Fitting a nanobody to a nematode glutathione transferase

This site on the glutathione transferase of Panagrellus redivivus posed a mixed chemical problem. Its helices and loops placed aromatic rings and small nonpolar side chains beside lysines, a glutamate and exposed backbone. A binder had to cover the greasy parts while leaving the polar groups with partners or access to water.

The target sequence: MSRYTLNYFDFRGRGEPIRLLFKYAGVEFKDVRIQLADWRKIKPTTPTGKLPYLEVDGKILAESGAILRYLARQFKLNGDNELETAYADSTLETYRDFQANMNPYFRAYAGFSKGNVEQLYKDVYIPNRDTAFNHLGAVLAKSKSGFVVDSGVTYADIFIAEHITTLLSLDPSFEKTLPQFVDYQKKVFALTQIKDYIASRKVSKL

The starting nanobody, 113 residues long: QVQLQESGGGLVQPGGSLRLSCAASGTDVSLLVMGWYRQAPGKERELVASITLLGITEYAESVEGRFTISRDNVKNTLYLQMNSLKPEDTAMYYCRDMVLGSWGQGTQVTVSS

Predicted structure:
Amino acid sequence: MSRYTLNYFDFRGRGEPIRLLFKYAGVEFKDVRIQLADWRKIKPTTPTGKLPYLEVDGKILAESGAILRYLARQFKLNGDNELETAYADSTLETYRDFQANMNPYFRAYAGFSKGNVEQLYKDVYIPNRDTAFNHLGAVLAKSKSGFVVDSGVTYADIFIAEHITTLLSLDPSFEKTLPQFVDYQKKVFALTQIKDYIASRKVSKL
Amino acid sequence: QVQLQESGGGLVQPGGSLRLSCAASGTDVSLLVMGWYRQAPGKERELVASITLLGITEYAESVEGRFTISRDNVKNTLYLQMNSLKPEDTAMYYCRDMVLGSWGQGTQVTVSS
């Protein structure tokens, strides 16, 4: 019986960065993939009515951000010192603000909600995208490693690189406008610990 | 950058069917939020059907149950199957990438009684 069981939907979403941390570390986990058709039935049985949650030796850990930070500490993907850990956490939380702010566009584009996708792209998504990647650009420009912190890759890099996969799916201008961040993603995805998983993983629109 | 070409319009009797095609190039149609619009003479263009990234469809009330939007990822083509056509469906039909506002040339559908 695996020490770790991840419970999430059968797509990338908020679960995939967590899967990538396990793959990076070479740590075995049970990857439970819940179908959207089953979600209404399963939702009331979950700790918070949301996915993901992680089971650790039979104990429940909810909230994707908490799960990521817990695993990053376990797998030494949180920088080489206290301040680097804080910078990785700060960069992650700033990026998660972007994810929250663009959510109306994401939901309309995907079909989870109704909405004027053209208006949401121009008025909600683009301003928040540009703010987020100007910030990430400044963080990376100061770094000696080409990752968020000087000592090397952290969970913040893996998280952001994975989300760029989603942006490439839902933002038709991303690669042309922000090619340096496609290059950043490729650098993270070329890491020896995860490159084979990236190449072989199930294709997912989200 | 997206290039769209509509086809499949024509003259049809009331109650008949047509399938419109929208060939896309410059991007993968499966990654787009696409819509079919129509413009009758003297009227504004109106959205008649849309399809999201995950394939969720929406229809104007006037065509619900009669029209079906779909896409073929292999042919990179968006379709509008129009059944039980009425004279009121007579219009120029356009496909559109709803995010970037790209328009095709249009294809005429005429339903004459």

Residues are numbered sequentially along each chain, not by an antibody scheme. All structures here were computed, and every effect came from comparing predicted interfaces, not from measurement. Each step altered the baseline, meaning the best design up to that point.

Step 1. Val99→Lys, in the binder's CDR3, was predicted to bind far worse and was discarded. Valine had rested against the target's Tyr109, Tyr121 and Pro172, whereas the lysine variant had no reliable placement on the target. A long, charged side chain probably suited this largely nonpolar patch poorly.

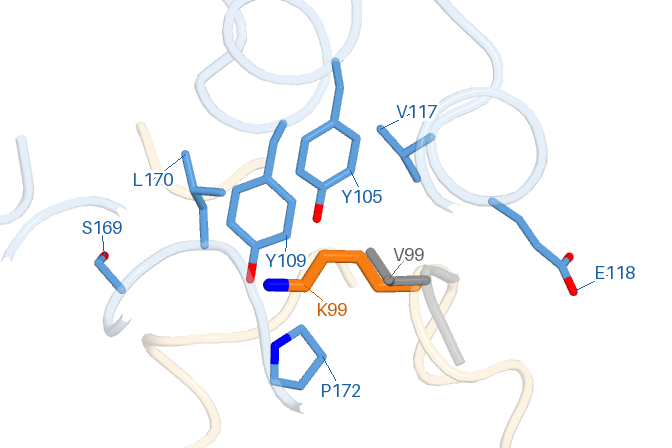
Val99→Lys overlaid on the earlier pose near target Tyr109, Val117 and Pro172, with the old side chain gray, the new one orange and target residues blue. Only one of the repeated predictions is pictured each time, with dashes for its possible hydrogen bonds; some don't hold up in repeat predictions, and the text doesn't count them.

Step 2. With Leu53→Ile in CDR2, predicted binding was much worse, and leucine stayed. It had touched the target's Tyr109, Ala110 and Lys205 while its backbone hydrogen-bonded to Tyr109 and Lys205. The variant yielded no dependable pose. Isoleucine is just as greasy but branches closer to the backbone, which suggested that shape mattered here.

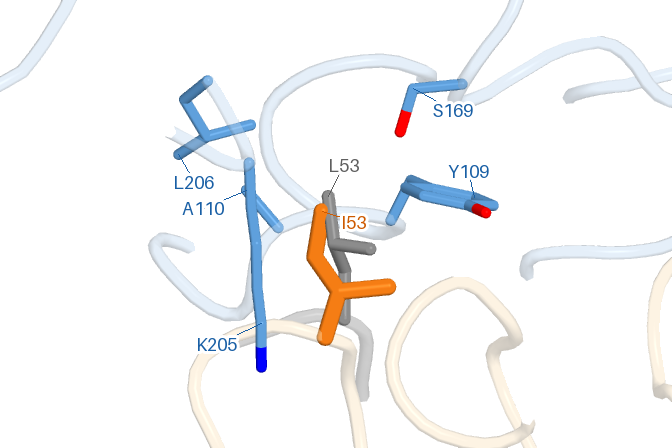
Leu53→Ile beside target Tyr109, Ala110 and Lys205.

Step 3. Leu54→Phe was also predicted to bind far worse and was dropped. The binder's leucine had lain against target Ala110, Phe112 and Leu206, with a backbone-to-backbone hydrogen bond to Ala110. No convincing complex emerged with phenylalanine, perhaps because a rigid ring could not fit the same space.

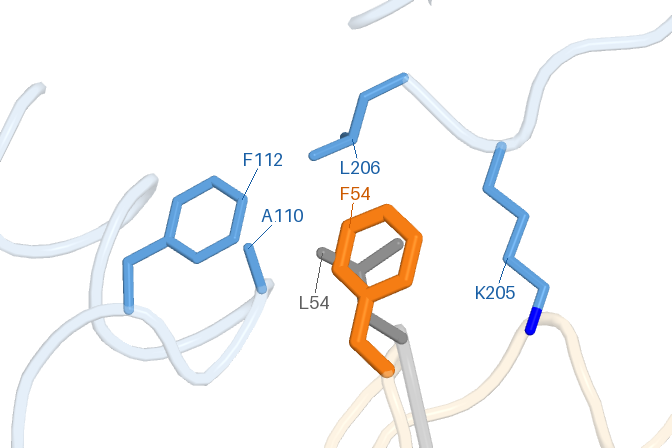
Leu54→Phe among target Ala110, Phe112 and Leu206.

Step 4. Leu53→Asn gave a design predicted to bind much worse, leaving the baseline unchanged. Its position on the target was too uncertain to assign contacts. Asparagine resembles leucine in outline, but its polar amide was presumably a poor replacement for hydrocarbon against the target's Tyr109 and Ala110.

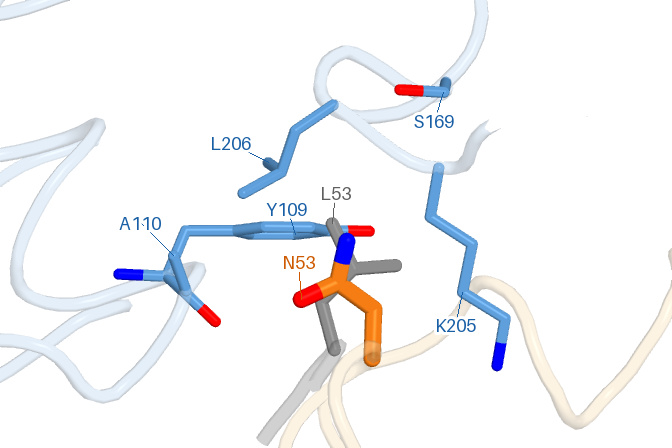
Leu53→Asn near target Tyr109, Ala110 and Lys205.

Step 5. Leu31→Phe, in CDR1, was predicted to bind better and became the baseline. Leucine had contributed only a backbone hydrogen bond to the target's Tyr109. Phenylalanine kept that bond and also reached Ser169 and Lys205. Lysine has a long hydrocarbon stem that a ring can lie against, so the gain plausibly came from covering more surface.

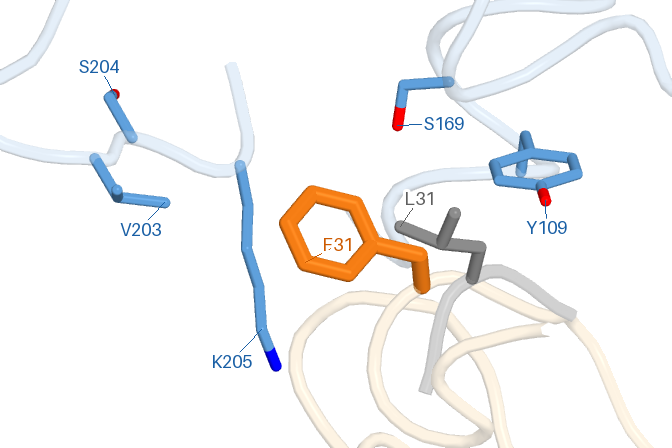
Leu31→Phe with target Tyr109, Ser169 and Lys205.

Step 6. Phe31→Ile and Thr52→Val together were predicted to bind worse, and neither was kept. Ile31 retained the backbone bond to target Tyr109 but no longer touched Ser169 or Lys205. Val52 nestled against Ala110 and Gly111 without threonine's hydrogen bond to the Ala110 backbone. The binder's Ser30 also lost its backbone bond to Lys205. Either substitution could have been responsible.

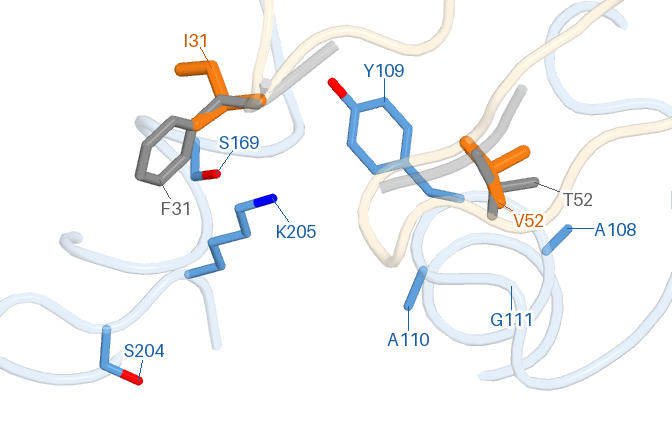
Phe31→Ile and Thr52→Val near target Tyr109, Ala110, Gly111 and Lys205.

Step 7. The CDR2 substitution Gly55→Asp was predicted to bind better and joined Phe31 in the baseline. The contacts did not explain this: neither residue touched the target consistently, and Phe31 lost its contact with target Ser169. Aspartate may have steadied the loop or complemented the site's lysines from a distance.

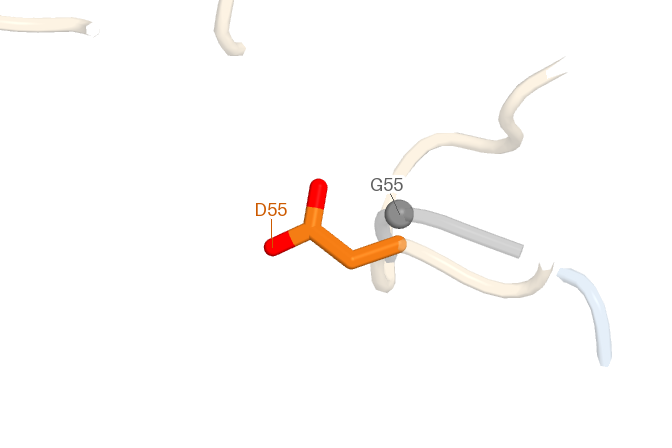
Gly55→Asp, with no target residue close enough to be drawn.

Step 8. For Val33→Leu in CDR1, the prediction was far worse binding, so valine remained. Both side chains met the target's Tyr109 and Val117, and Leu33 even added a backbone hydrogen bond to Tyr109. Meanwhile, target Ala110 lost its packing with the binder's Leu53 and gained some with Thr52. The larger residue may have nudged CDR2 out of place, though so small a rearrangement hardly accounted for the drop.

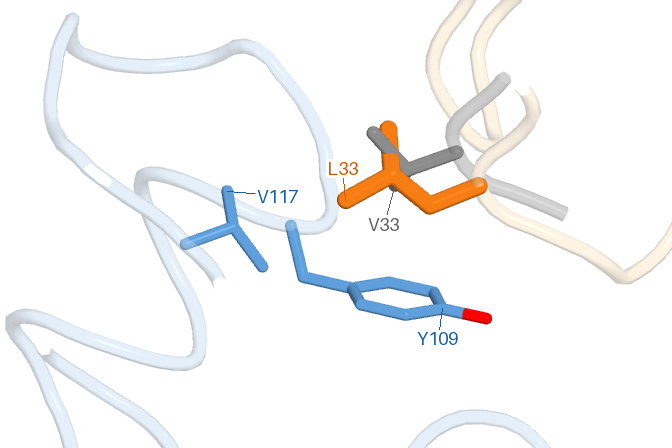
Val33→Leu against target Tyr109 and Val117.

Step 9. Glu58→Phe was predicted to bind about as well as the baseline and was not adopted. Glutamate and phenylalanine both leaned on the target's Lys114, although the binder's Leu53 lost touch with Ala110 in the variant. The negative charge at this position appeared dispensable.

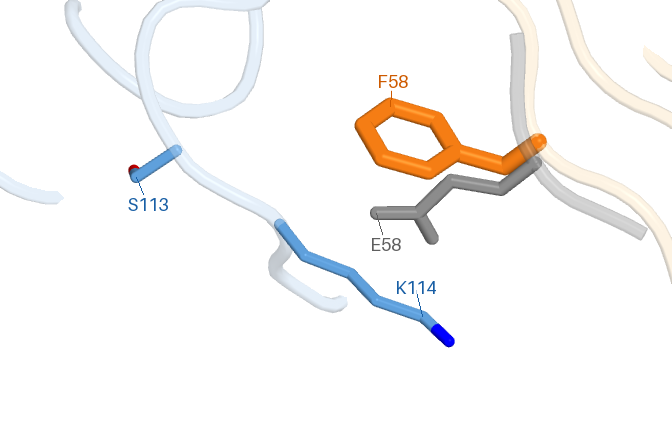
Glu58→Phe beside target Ser113 and Lys114.

Step 10. Thr52→Ile was set aside after being predicted to bind far worse. The binder's threonine had hydrogen-bonded to the backbone of target Ala110 and sat against Gly111, while the variant found no trustworthy pose. Isoleucine removed the hydroxyl and added bulk, and either could have hurt so close to the target's main chain.

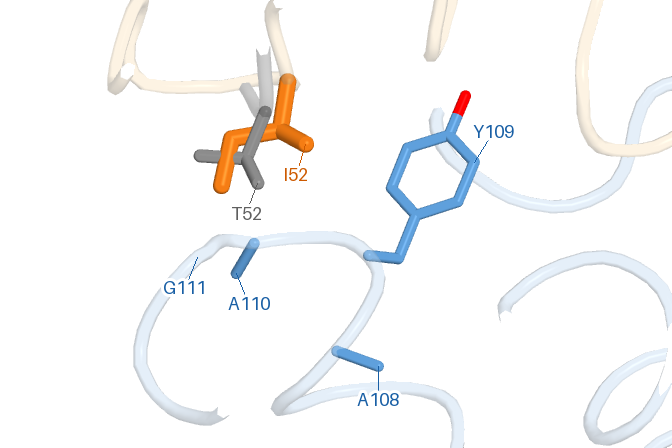
Thr52→Ile near target Ala110 and Gly111.

Step 11. Thr52→Val, this time alone, was predicted to bind worse and was not retained. Valine touched target Ala110 but gave up the hydrogen bond and the Gly111 contact, while Phe31 regained Ser169. Because valine is nearly threonine's size, this pointed to the hydroxyl itself as useful. Isoleucine's extra bulk may have explained its steeper fall.

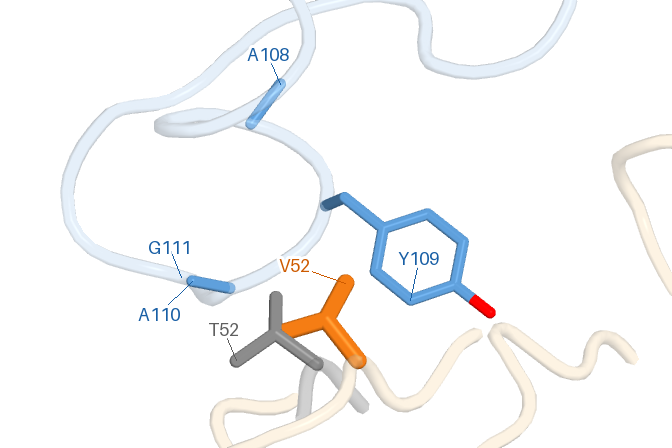
Thr52→Val near target Ala110 and Gly111.

Step 12. Pairing Leu54→Met with Val99→Leu led to worse predicted binding, and the baseline stood. Met54 preserved leucine's contacts and added target Lys205. Leu99 kept Tyr121 and Pro172 but traded Tyr109 for Tyr105 and Val117. Elsewhere, Asp55 formed a salt bridge with Lys205, Phe31 touched Ser169, and Leu53 left Ala110. The new contacts evidently did not make up for the altered fit, but neither substitution could be singled out.

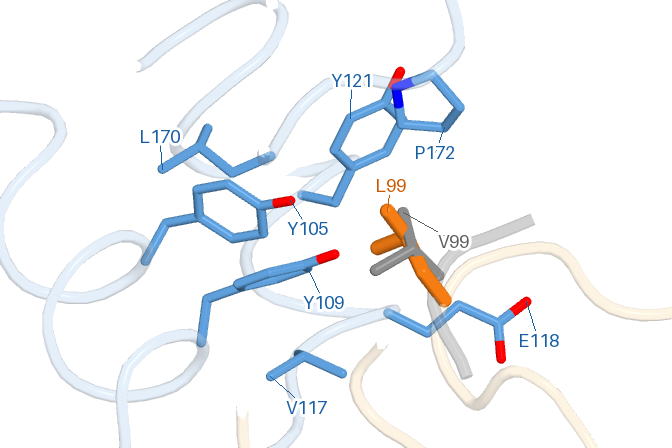
Val99→Leu among target Tyr105, Tyr109, Val117, Tyr121 and Pro172.

Step 13. Leu32→Gln, in CDR1, was predicted to bind worse and went no further. Leucine had only grazed the target's Tyr109, whereas glutamine hydrogen-bonded to it. Phe31 picked up target Ser169, but the binder's Leu100 lost Tyr121. The new bond may not have repaid the cost of taking an amide out of water.

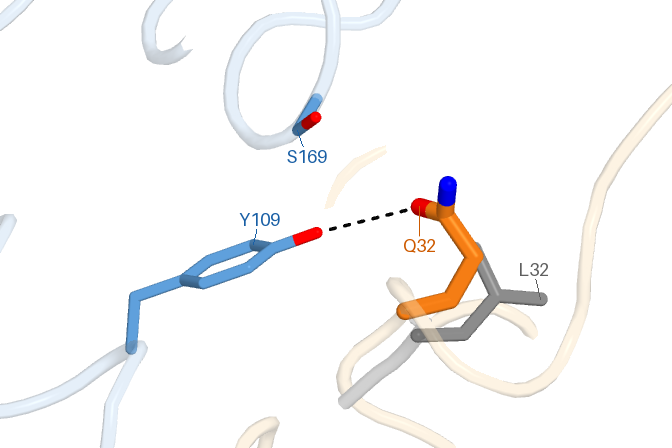
Leu32→Gln beside target Tyr109 and Ser169.

Step 14. A design with both Val33→Leu and Glu58→Lys was predicted to bind far worse, and both were abandoned. Leu33 made the same contacts as in step 8, while Lys58 exchanged packing on target Lys114 for a hydrogen bond to the Ser113 backbone. Thr52 shifted from Gly111 to Ala110, and Leu53 and Leu54 lost their main-chain bonds to Tyr109 and Ala110. Leu33 had fared very poorly alone, so the lysine's share was unclear.

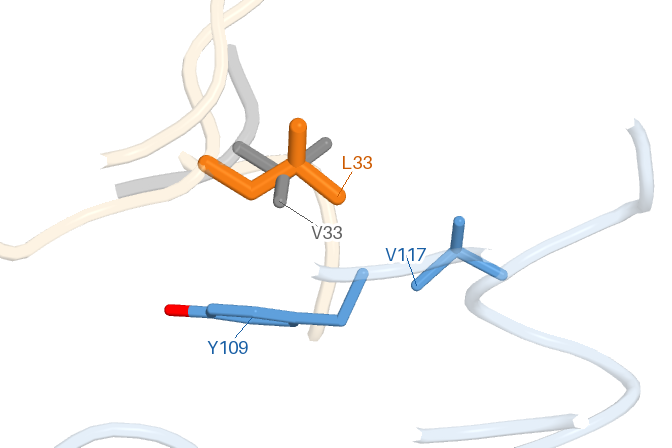
Val33→Leu next to target Tyr109 and Val117.

Step 15. Predicted binding was worse with Leu53→Phe, so leucine again remained. The ring preserved the backbone bonds and the packing on target Tyr109, Lys205 and Leu206, but swapped Ala110 for Ser169. Phe31, Thr52 and Val99 gained contacts with Ser169, Ala110 and Val117, respectively. Taken with steps 2 and 4, this suggested that the position preferred leucine's particular nonpolar shape.

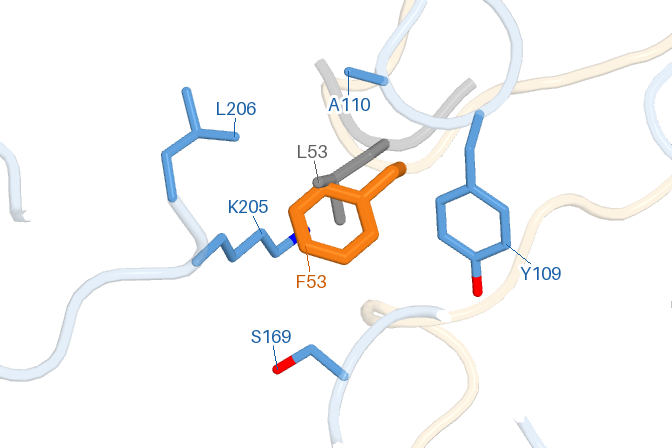
Leu53→Phe among target Tyr109, Ala110, Ser169, Lys205 and Leu206.

Step 16. Met98→Glu and Leu100→Pro, both in CDR3, were together predicted to bind better and were carried forward. Met98 had rested on target Val117, whereas Glu98 only brushed Val117 and Glu118. Pro100 kept Pro172 but let go of Tyr121. Meanwhile, Val99 gained Val117 and Phe31 regained Ser169. Proline might have stiffened the loop and helped seat Val99, but neither substitution was tried alone.

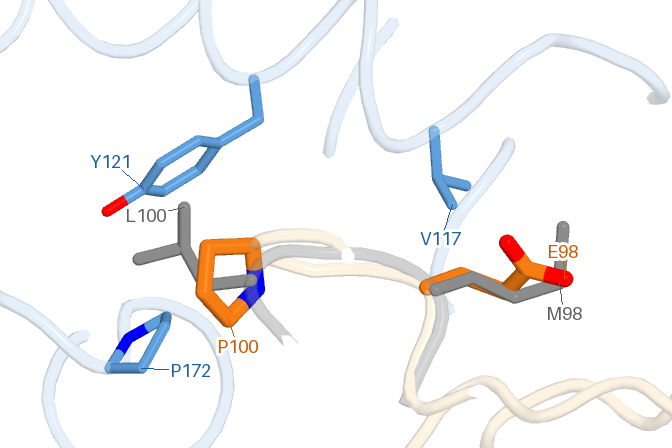
Met98→Glu and Leu100→Pro near target Val117, Tyr121 and Pro172.

The best design carried Leu31→Phe, Gly55→Asp, Met98→Glu and Leu100→Pro, and was predicted to bind far better than the starting nanobody. In its confidently modelled interface, Asp55 formed a salt bridge with target Lys205.

The final sequence: QVQLQESGGGLVQPGGSLRLSCAASGTDVSFLVMGWYRQAPGKERELVASITLLDITEYAESVEGRFTISRDNVKNTLYLQMNSLKPEDTAMYYCRDEVPGSWGQGTQVTVSS

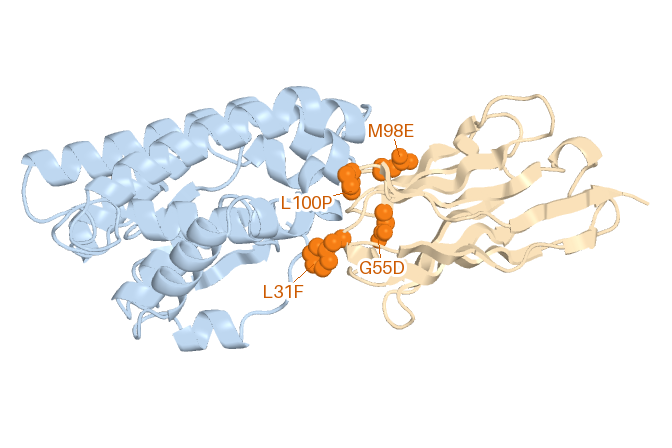
The whole final complex, with the target pale blue, the binder pale orange and side chains that differ from the start as orange spheres.

For this target, the predictions favored a closely fitted CDR2: Thr52 offering a hydroxyl to the backbone of target Ala110, and Leu53 and Leu54 pairing main chains with Tyr109 and Ala110 while covering nonpolar surface. They favored compact valines at binder positions 33 and 99, against target Tyr109 and Val117, and an aromatic ring at 31 reaching Lys205. Aspartate at 55 and the Glu98–Pro100 pair were preferred for less certain reasons. The binder's Arg96 made a salt bridge with target Glu118 but was never varied, and position 58 tolerated a ring. The changes to avoid were a positive charge at 99, glutamine at 32, extra bulk at 33, a ring at 54, loss of the hydroxyl at 52, and any of the replacements tried at 53.